Engineer: A phenylalanine sits in a loop at this site, which also takes in strands and a helix bearing charged side chains. The target is a Knr4/Smi1-like domain-containing protein from an Actinomycetota bacterium, and the binder is a nanobody, numbered sequentially along its chain.

Target sequence: MLASSARSGQSARVSDESVEQALSICEGHANGHYAGPRSELIPAAEAALGFSFPPSYRQFIERLGAGSIGSFEVYGLTGQPFTGVVPDAVGRTLHDRNGPSRLPHTMLIIGSDGMGGDYVLDVSKGAEPPVEVWEGGRSVPGQQLERVGVSFGSWLLENVRIQART

Starting nanobody: EVQLQESGGGLVQAGGSLRLSCAASGRTFSIRYMGWFRQAPGKEREFVAEIEWGRGYTYYADSVKGRFTISRDNAKNTVYLQMNSLKPEDTAVYYCAANVRFRIDELYWGQGTQVTVSS

Structure prediction before any mutation:
């Protein structure tokens, strides 16, 4: 348990610091548009998905729910039971599981790259999995995907910092 | 800004059909979803159907699945709600709504169109 336990503990601490920094930037910036805290929706969302949210994504839901800053947008929980007009991460995920996208059941869609790809978190890849791109209609289960962030927290921080400078 | 104009409401007998239209104007390039909500007297406004602008995926409330169909005409920036097998409980003011990119928590609304289903 020595080396792998130490690496796991350090990774969790880095992720916690990154997501907290990102959330602080979001809460302090006038260009943000958020649904608001959605802690009460989490149990139903996780039951519908069949897995628990990564801790950093859960923190985002608990503080902001869903939303955008500048041109950067993150899907979340919107207060409708997964079928609302505003993009709900769970509704979008469940829809794509049963459609031509063939989205694996370990993946959660958390946004769109605007070019036909969706940002995903694959919970089979660890407690704080990397942010990857799933291209519905082209990607296949088991394929190595493009990684765009080492974790949700670091990906969120990198992107909100970019938007906050504008 | 996006402006929405509904049309096609009216009075129809139970079992009948009606087609609603909603034309969008203004900054329509940013539209991500369009859809329909309805509000009966004394009730909360409820979700009916929506269509995603990019991939064209559709979503429906359970109470209308199999009876209502949402569709779009991209050239006219218009969405349609085909309502079949109408029931008295479908009576409501139907509101068109649009969600735009980067305003995830905000909807634009039309003025509403009355649908009345008589027995």
């Amino acid at each position: 348990m020595l080396a792998s336990s130490a690496r796991s503990g350090q990774s969790a601490r880095v992720s916690d610091e990154s997501v907290e920094q990102a959330l602080s930037i979001c809460e302090g910036h006038a260009n943000g548009h958020y649904a608001g805290p959605r802690s009460e929706l989490i149990p139903a969302a996780e039951a519908a998905l069949g897995f628990s949210f990564p801790p950093s994504y859960r923190q985002f839901i608990e503080r902001l729910g869903a939303g955008s800053i500048g041109s950067f947008e993150v899907y979340g929980l919107t207060g409708q039971p997964f079928t609302g007009v505003v993009p709900d991460a769970v509704g979008r995920t469940l829809h794509d599981r049963n459609g031509p996208s063939r989205l694996p059941h370990t993946m959660l869609i958390i946004g769109s790259d605007g070019m036909g790809g969706d940002y995903v978190l694959d919970v089979s890849k660890g407690a704080e999995p990397p942010v990857e791109v799933w291209e519905g209609g082209r990607s296949v289960p088991g394929q190595q995907l493009e990684r765009v962030g080492v974790s949700f927290g670091s990906w969120l921080l990198e992107n909100v910092r970019i938007q906050a400078r504008t | 800004e996006v402006q929405l104009q509904e049309s096609g409401g009216g009075l129809v007998q139970a079992g009948g059909s009606l087609r609603l239209s909603c034309a969008a104007s203004g900054r329509t390039f940013s539209i991500r979803y369009m859809g329909w909500f309805r509000q009966a007297p004394g009730k909360e406004r409820e979700f009916v159907a929506e269509i995603e602008w990019g991939r064209g995926y559709t979503y429906y409330a359970d109470s209308v699945k199999g009876r209502f169909t949402i569709s779009r005409d991209n050239a006219k920036n218009t969405v349609y709600l085909q309502m079949n097998s109408l029931k008295p409980e479908d009576t409501a003011v139907y509101y068109c709504a649009a969600n735009v990119r980067f305003r995830i928590d905000e909807l634009y609304w039309g003025q509403g169109t009355q649908v009345t289903v008589s027995s």

Analyst: All the structures and outcomes here are a model's predictions, plausible but untested by experiment.

Engineer: Take Y33A/F102G. The binder's Y33 grazes target V85, while its F102 lies against S68, S71 and E73, with a backbone hydrogen bond to S68. What happens?

Analyst: This is expected to be a weaker binder, with no reliable placement. Losing both rings probably removes useful packing, but their effects can't be separated.

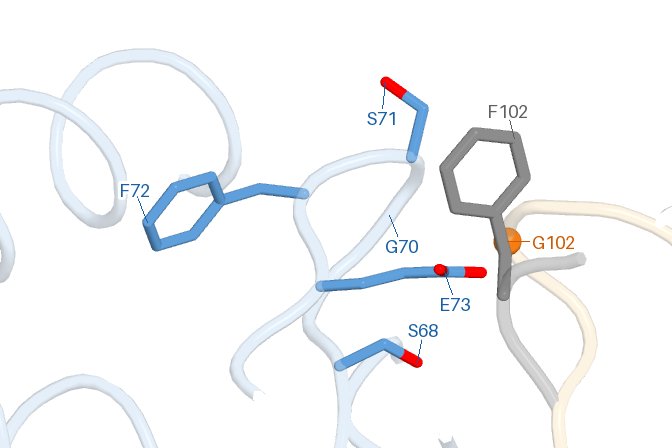
F102G near target S68, S71 and E73, with the old side chain gray, the new one orange and target residues blue. Each close-up shows one of several predicted models, with close polar atoms joined by dashes; the text goes by what most predictions agree on, which may be fewer bonds.

Engineer: And F102I alone, replacing that same ring?

Analyst: Again a weaker binder is expected, and its position is uncertain. Branched isoleucine may fit this surface less well than a flat ring.

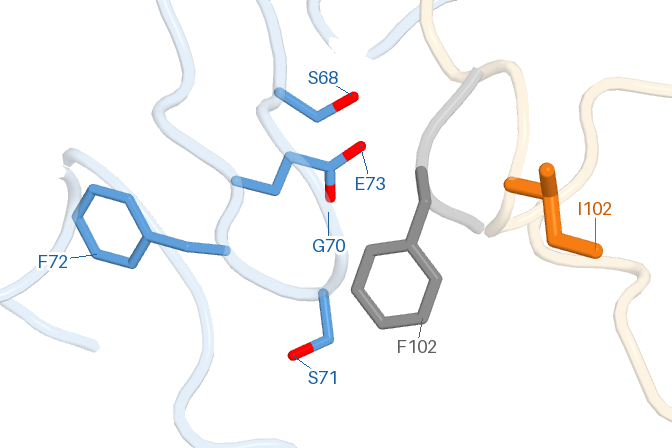
F102I overlaid on the earlier pose, near target S68, S71 and E73.

Engineer: What about Y57F/Y59A/R103W? Both CDR2 tyrosines rest on target H95, and R103 in CDR3 hydrogen-bonds to target H33.

Analyst: The prediction is a much weaker binder, without a dependable pose. Lost polar groups or the missing ring at 59 could be responsible.

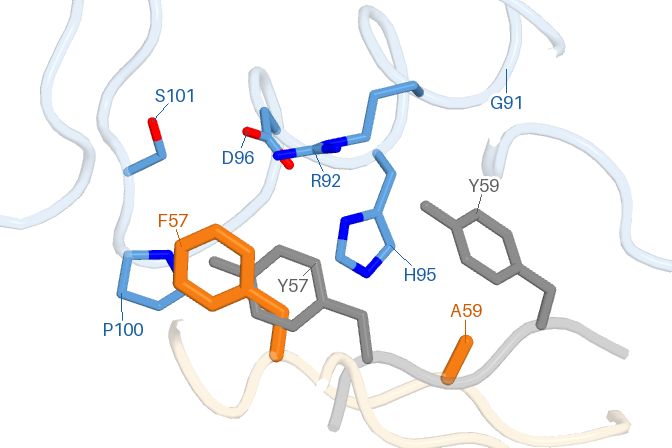
Y57F/Y59A near target R92, H95 and D96.

Engineer: Y33F/Y59S/F102I changes the residues by target V85, H95 and S68, respectively. How does it fare?

Analyst: It is expected to be a weaker binder, and doesn't dock convincingly. F102I is unfavorable alone, so the other mutations are hard to judge.

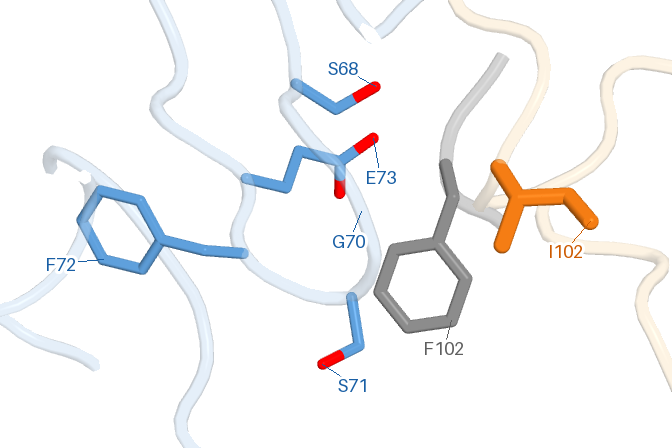
F102I overlaid on the earlier pose, beside target S68, F72 and E73.

Engineer: Y57T/Y59F/D105E alters the tyrosines on target H95 and the aspartate against target H33. The result?

Analyst: Expect a weaker binder, with the pose unresolved. Threonine may be too short to replace the ring at 57, though nothing isolates that.

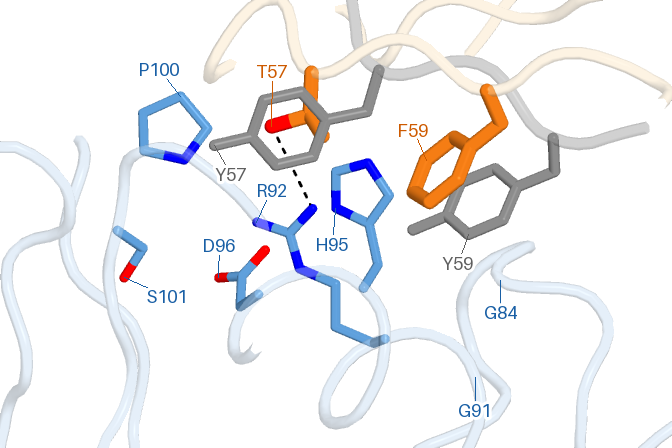
Y57T/Y59F near target R92, H95 and D96.

Engineer: What does L107D do? This CDR3 leucine has no consistent contact with the target.

Analyst: It is expected to make a far weaker binder, with no trustworthy pose. The contacts don't explain that; perhaps leucine supports the loop's shape in a way aspartate can't.

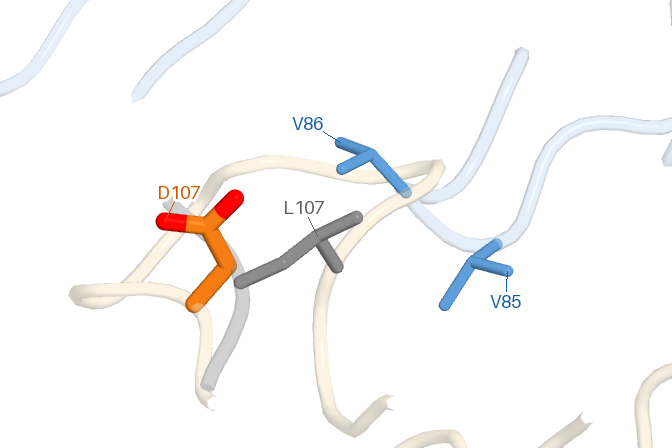
L107D overlaid on the earlier pose, near target V85 and V86.

Engineer: And E50I/Y57R/Y59K? The binder's E50 hydrogen-bonds to the backbone of target V85, and the tyrosines lie on H95.

Analyst: A much weaker binder is expected, and no clear arrangement emerges. Added positive charge near target R92 may hurt, as may losing the rings.

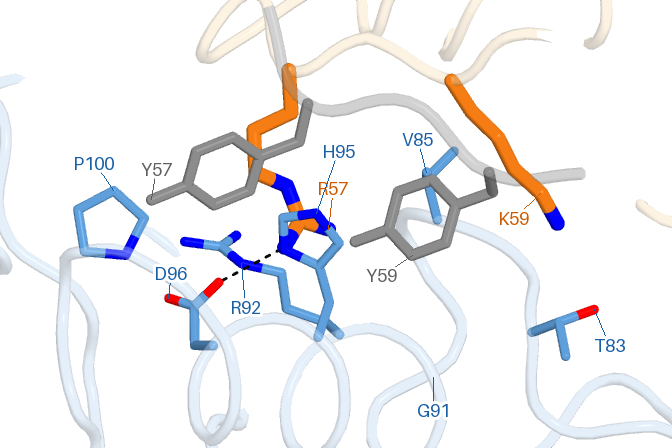
Y57R/Y59K near target R92, H95 and D96.

Engineer: Consider Y33K/Y59N/I104M. Y33 brushes target V85, Y59 meets H95, and I104 nestles against A66, G67 and P87.

Analyst: That is expected to be a weaker binder, with uncertain docking. Lysine may suit the nonpolar V85 poorly, but any of these mutations could contribute.

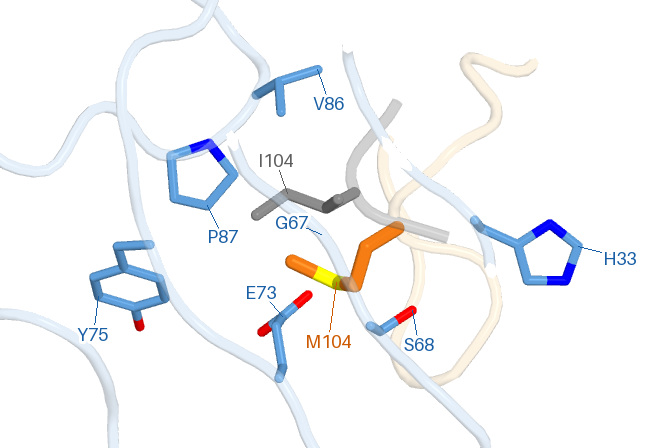
I104M overlaid on the earlier pose, near target G67, E73 and P87.

Engineer: What about E50V, at the glutamate bonded to target V85's backbone?

Analyst: This is expected to be a stronger binder, and becomes the current lead. V50 packs against target F82, as does framework F47. The binder's Y33 settles onto V85, and Y59 hydrogen-bonds to G84's backbone. Burying a charge is costly, so valine probably suits this hydrophobic loop better. The earlier E50I came with other mutations, so it doesn't rule out isoleucine.

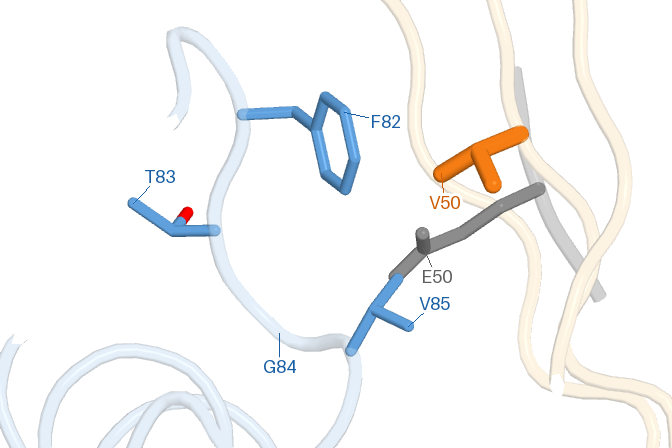
E50V beside target F82, T83, G84 and V85.

Engineer: Now Y33A/I104F/D105P. In the current lead, Y33 touches target F82 and V85; I104 meets Y34, A35, A66, T78 and P87; and D105 hydrogen-bonds to H33.

Analyst: A stronger binder is expected, so all three carry forward. A33 still touches V85. F104 spans target H33, Y34, A35, G67, T78 and P87, while P105 rests on Y34 and A35. The binder's A97 reaches F82 and R55 regains a salt bridge to D96, though R103 loses its bond to H33. The larger ring may fill the space better while proline stiffens CDR3, but the credit belongs to the set.

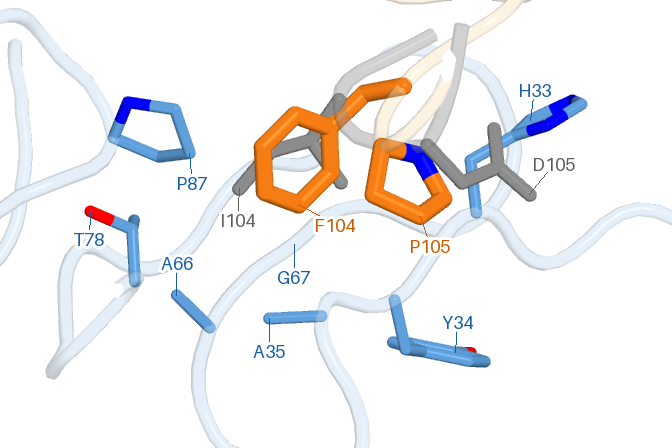
I104F/D105P near target H33, Y34, A35, T78 and P87.

Engineer: What of Y59S/F104L/P105W? F104 and P105 make the contacts just described, while Y59 touches target G84, V85 and H95 and bonds to G84's backbone.

Analyst: The variant is expected to be a far weaker binder. W105 takes over much of F104's patch, and L104 moves to target E73, Y75 and P87. S59 bonds to T83's backbone instead, and Y57 loses a hydrogen bond to D96. The bulky tryptophan may displace the loop, and the new bonds elsewhere apparently don't compensate.

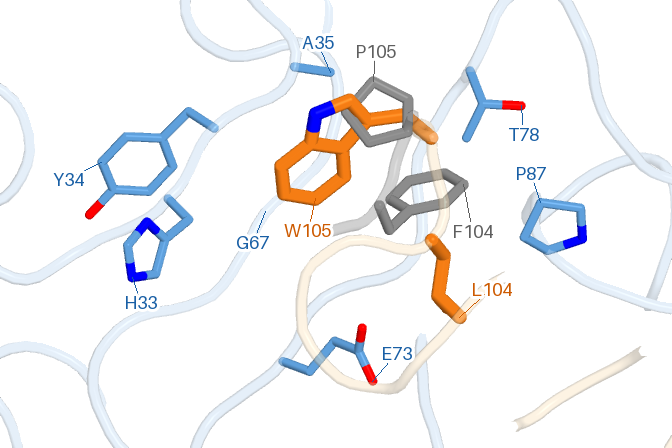
F104L/P105W near target Y34, A35, E73 and P87, with the old binder overlaid on the new pose.

Engineer: And A97R/F102G/L107I? A97 touches target F82, L107 now touches P81 and F82, and F102's backbone bonds to H33.

Analyst: The model expects a much weaker binder and can't place it reliably. Arginine may crowd F82, and glycine may loosen CDR3.

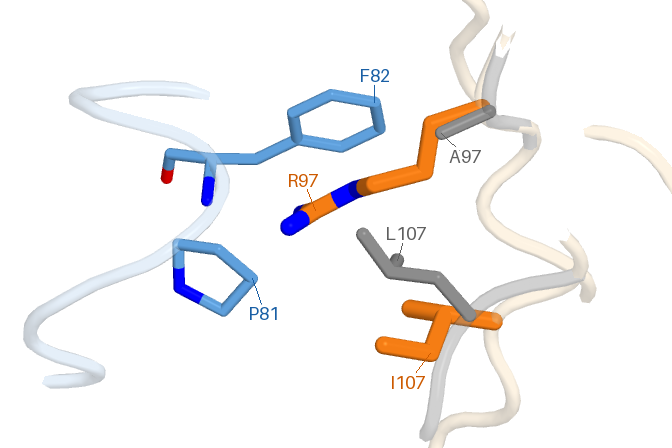
A97R/L107I overlaid on the earlier pose, near target P81 and F82.

Engineer: How does F102I fare in the current lead, where F102 bonds to target H33 through its backbone?

Analyst: It too is expected to be a weaker binder. That bond survives, but R55 loses its salt bridge to target D96. The local contacts give no explanation; branching might alter the loop's shape.

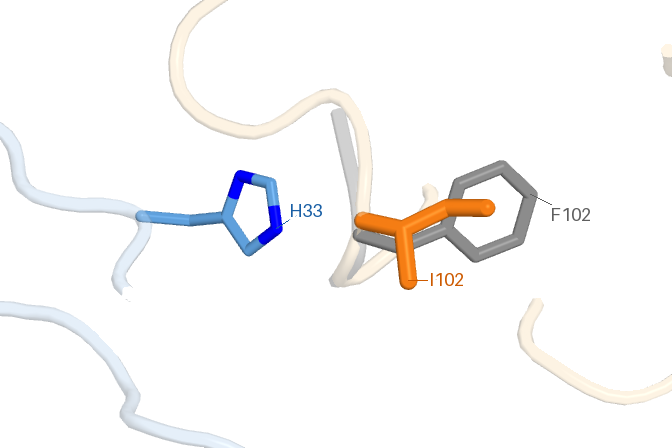
F102I beside target H33.

Engineer: Take E52K/N99K/F102Y. E52 touches target V86 and forms a salt bridge with R92. N99 touches F82 and bonds to V86's backbone, and F102 bonds to H33.

Analyst: Together they are expected to give a far weaker binder, lacking a credible pose. Lysine at 52 plausibly turns attraction to R92 into repulsion, though it isn't tested alone.

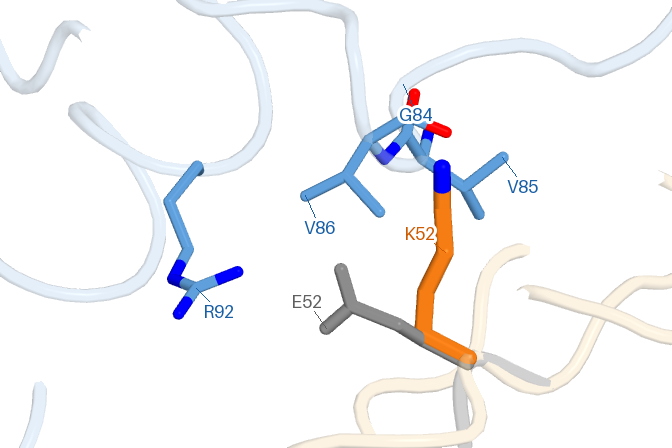
E52K overlaid on the earlier pose, near target V85, V86 and R92.

Engineer: And Y57H/R103G/F104M? Y57 lies along target R92, H95 and D96, bonding to D96. R103 skims H33, and F104 covers the patch including A35, T78 and P87.

Analyst: Expect a much weaker binder, with no settled placement. Smaller or more flexible residues probably reproduce those rings' packing poorly.

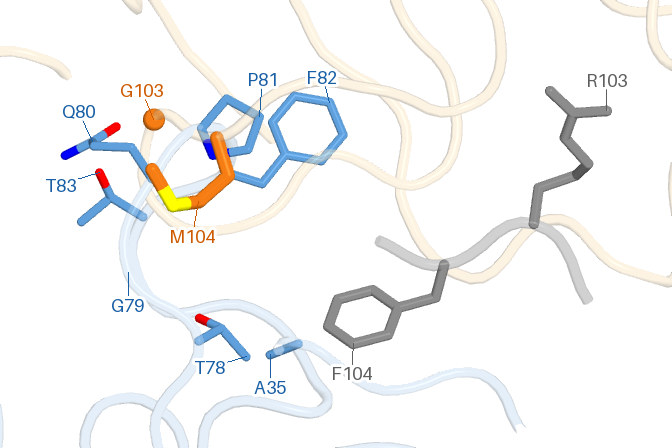
R103G/F104M overlaid on the earlier pose, near target A35, T78 and F82.

Engineer: What about F29S/R32E in CDR1? F29 has no lasting target contact, while R32 forms a salt bridge with target E73 and touches V86 and P87.

Analyst: The pair is expected to yield a stronger binder, and becomes the current lead. S29 makes no steady contact either, and E32 keeps V86 but sits near the like charge of E73, so the local contacts don't explain the gain. Elsewhere, Y59 hydrogen-bonds to target H95, F102 meets F72 and P105 meets H33. The binder may seat itself differently, through either mutation or both.

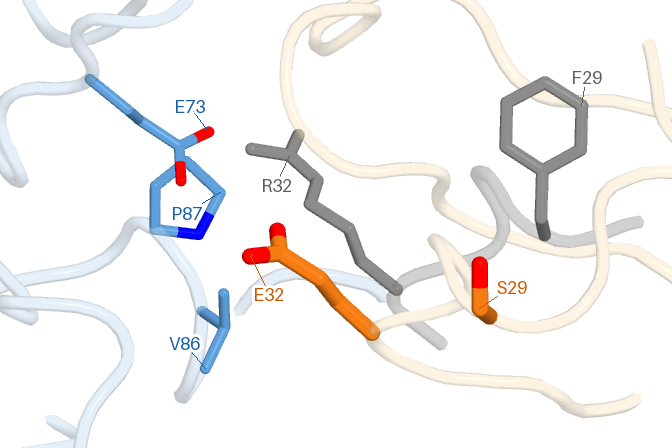
F29S/R32E, with target E73, V86 and P87.

Engineer: And R55P? This CDR2 arginine forms salt bridges with target D96 and D118, though it lies near the positive R92.

Analyst: A weaker binder is expected. P55 makes no stable contact, and packing elsewhere shifts both ways. The salt bridges probably outweigh repulsion from R92, though proline could also distort the loop.

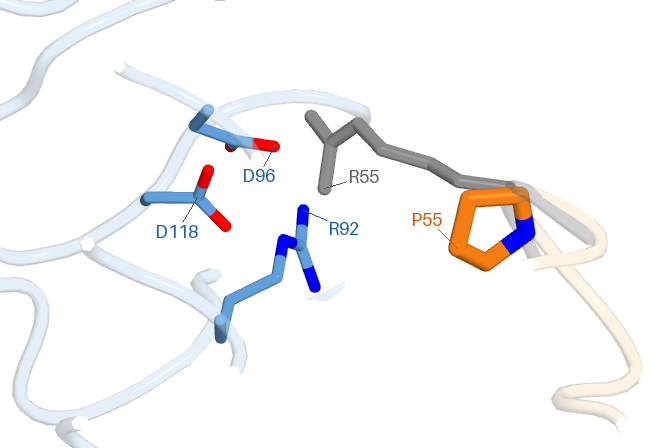
R55P near target R92, D96 and D118.

Engineer: Which design comes out best overall?

Analyst: The one carrying F29S/R32E/Y33A/E50V/I104F/D105P. It is expected to be a much stronger binder than the start, and its interface is confidently modelled.

Final nanobody: EVQLQESGGGLVQAGGSLRLSCAASGRTSSIEAMGWFRQAPGKEREFVAVIEWGRGYTYYADSVKGRFTISRDNAKNTVYLQMNSLKPEDTAVYYCAANVRFRFPELYWGQGTQVTVSS

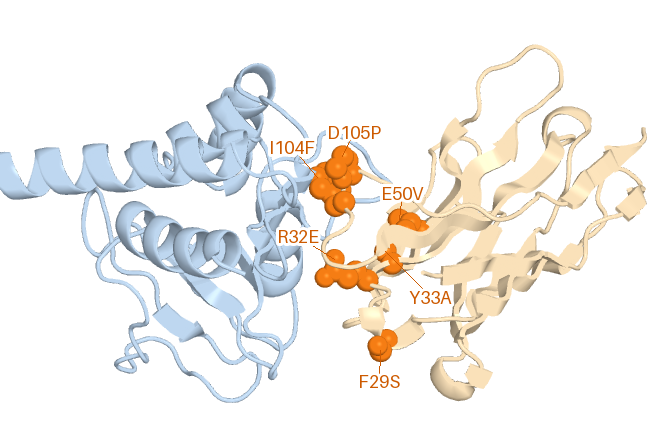
The final complex, with the target pale blue, the binder pale orange and side chains that differ from the start as orange spheres.

Engineer: So what does this target want from a binder?

Analyst: The predictions favor nonpolar surroundings for target F82, supplied by the binder's F37, F47, V50, A97 and L107. Valine over glutamate at 50 is the clearest single improvement. Along the target's helix, they favor tyrosines at 57 and 59 for packing and hydrogen bonding at H95 and D96, with arginine at 55 pairing with D96 and D118.

In CDR3, they favor phenylalanine at 102 against the target's S68 to E73 stretch, phenylalanine at 104 against A35, T78 and P87, and proline at 105 against H33 and Y34. The support for 104 and 105 comes from grouped mutations, as does that for S29, E32 and A33.

On single-mutation evidence, avoid aspartate at 107, isoleucine at 102 and proline at 55. More tentatively, avoid positive charges at 52, 57, 59, 97 and 99, and keep the CDR2 rings.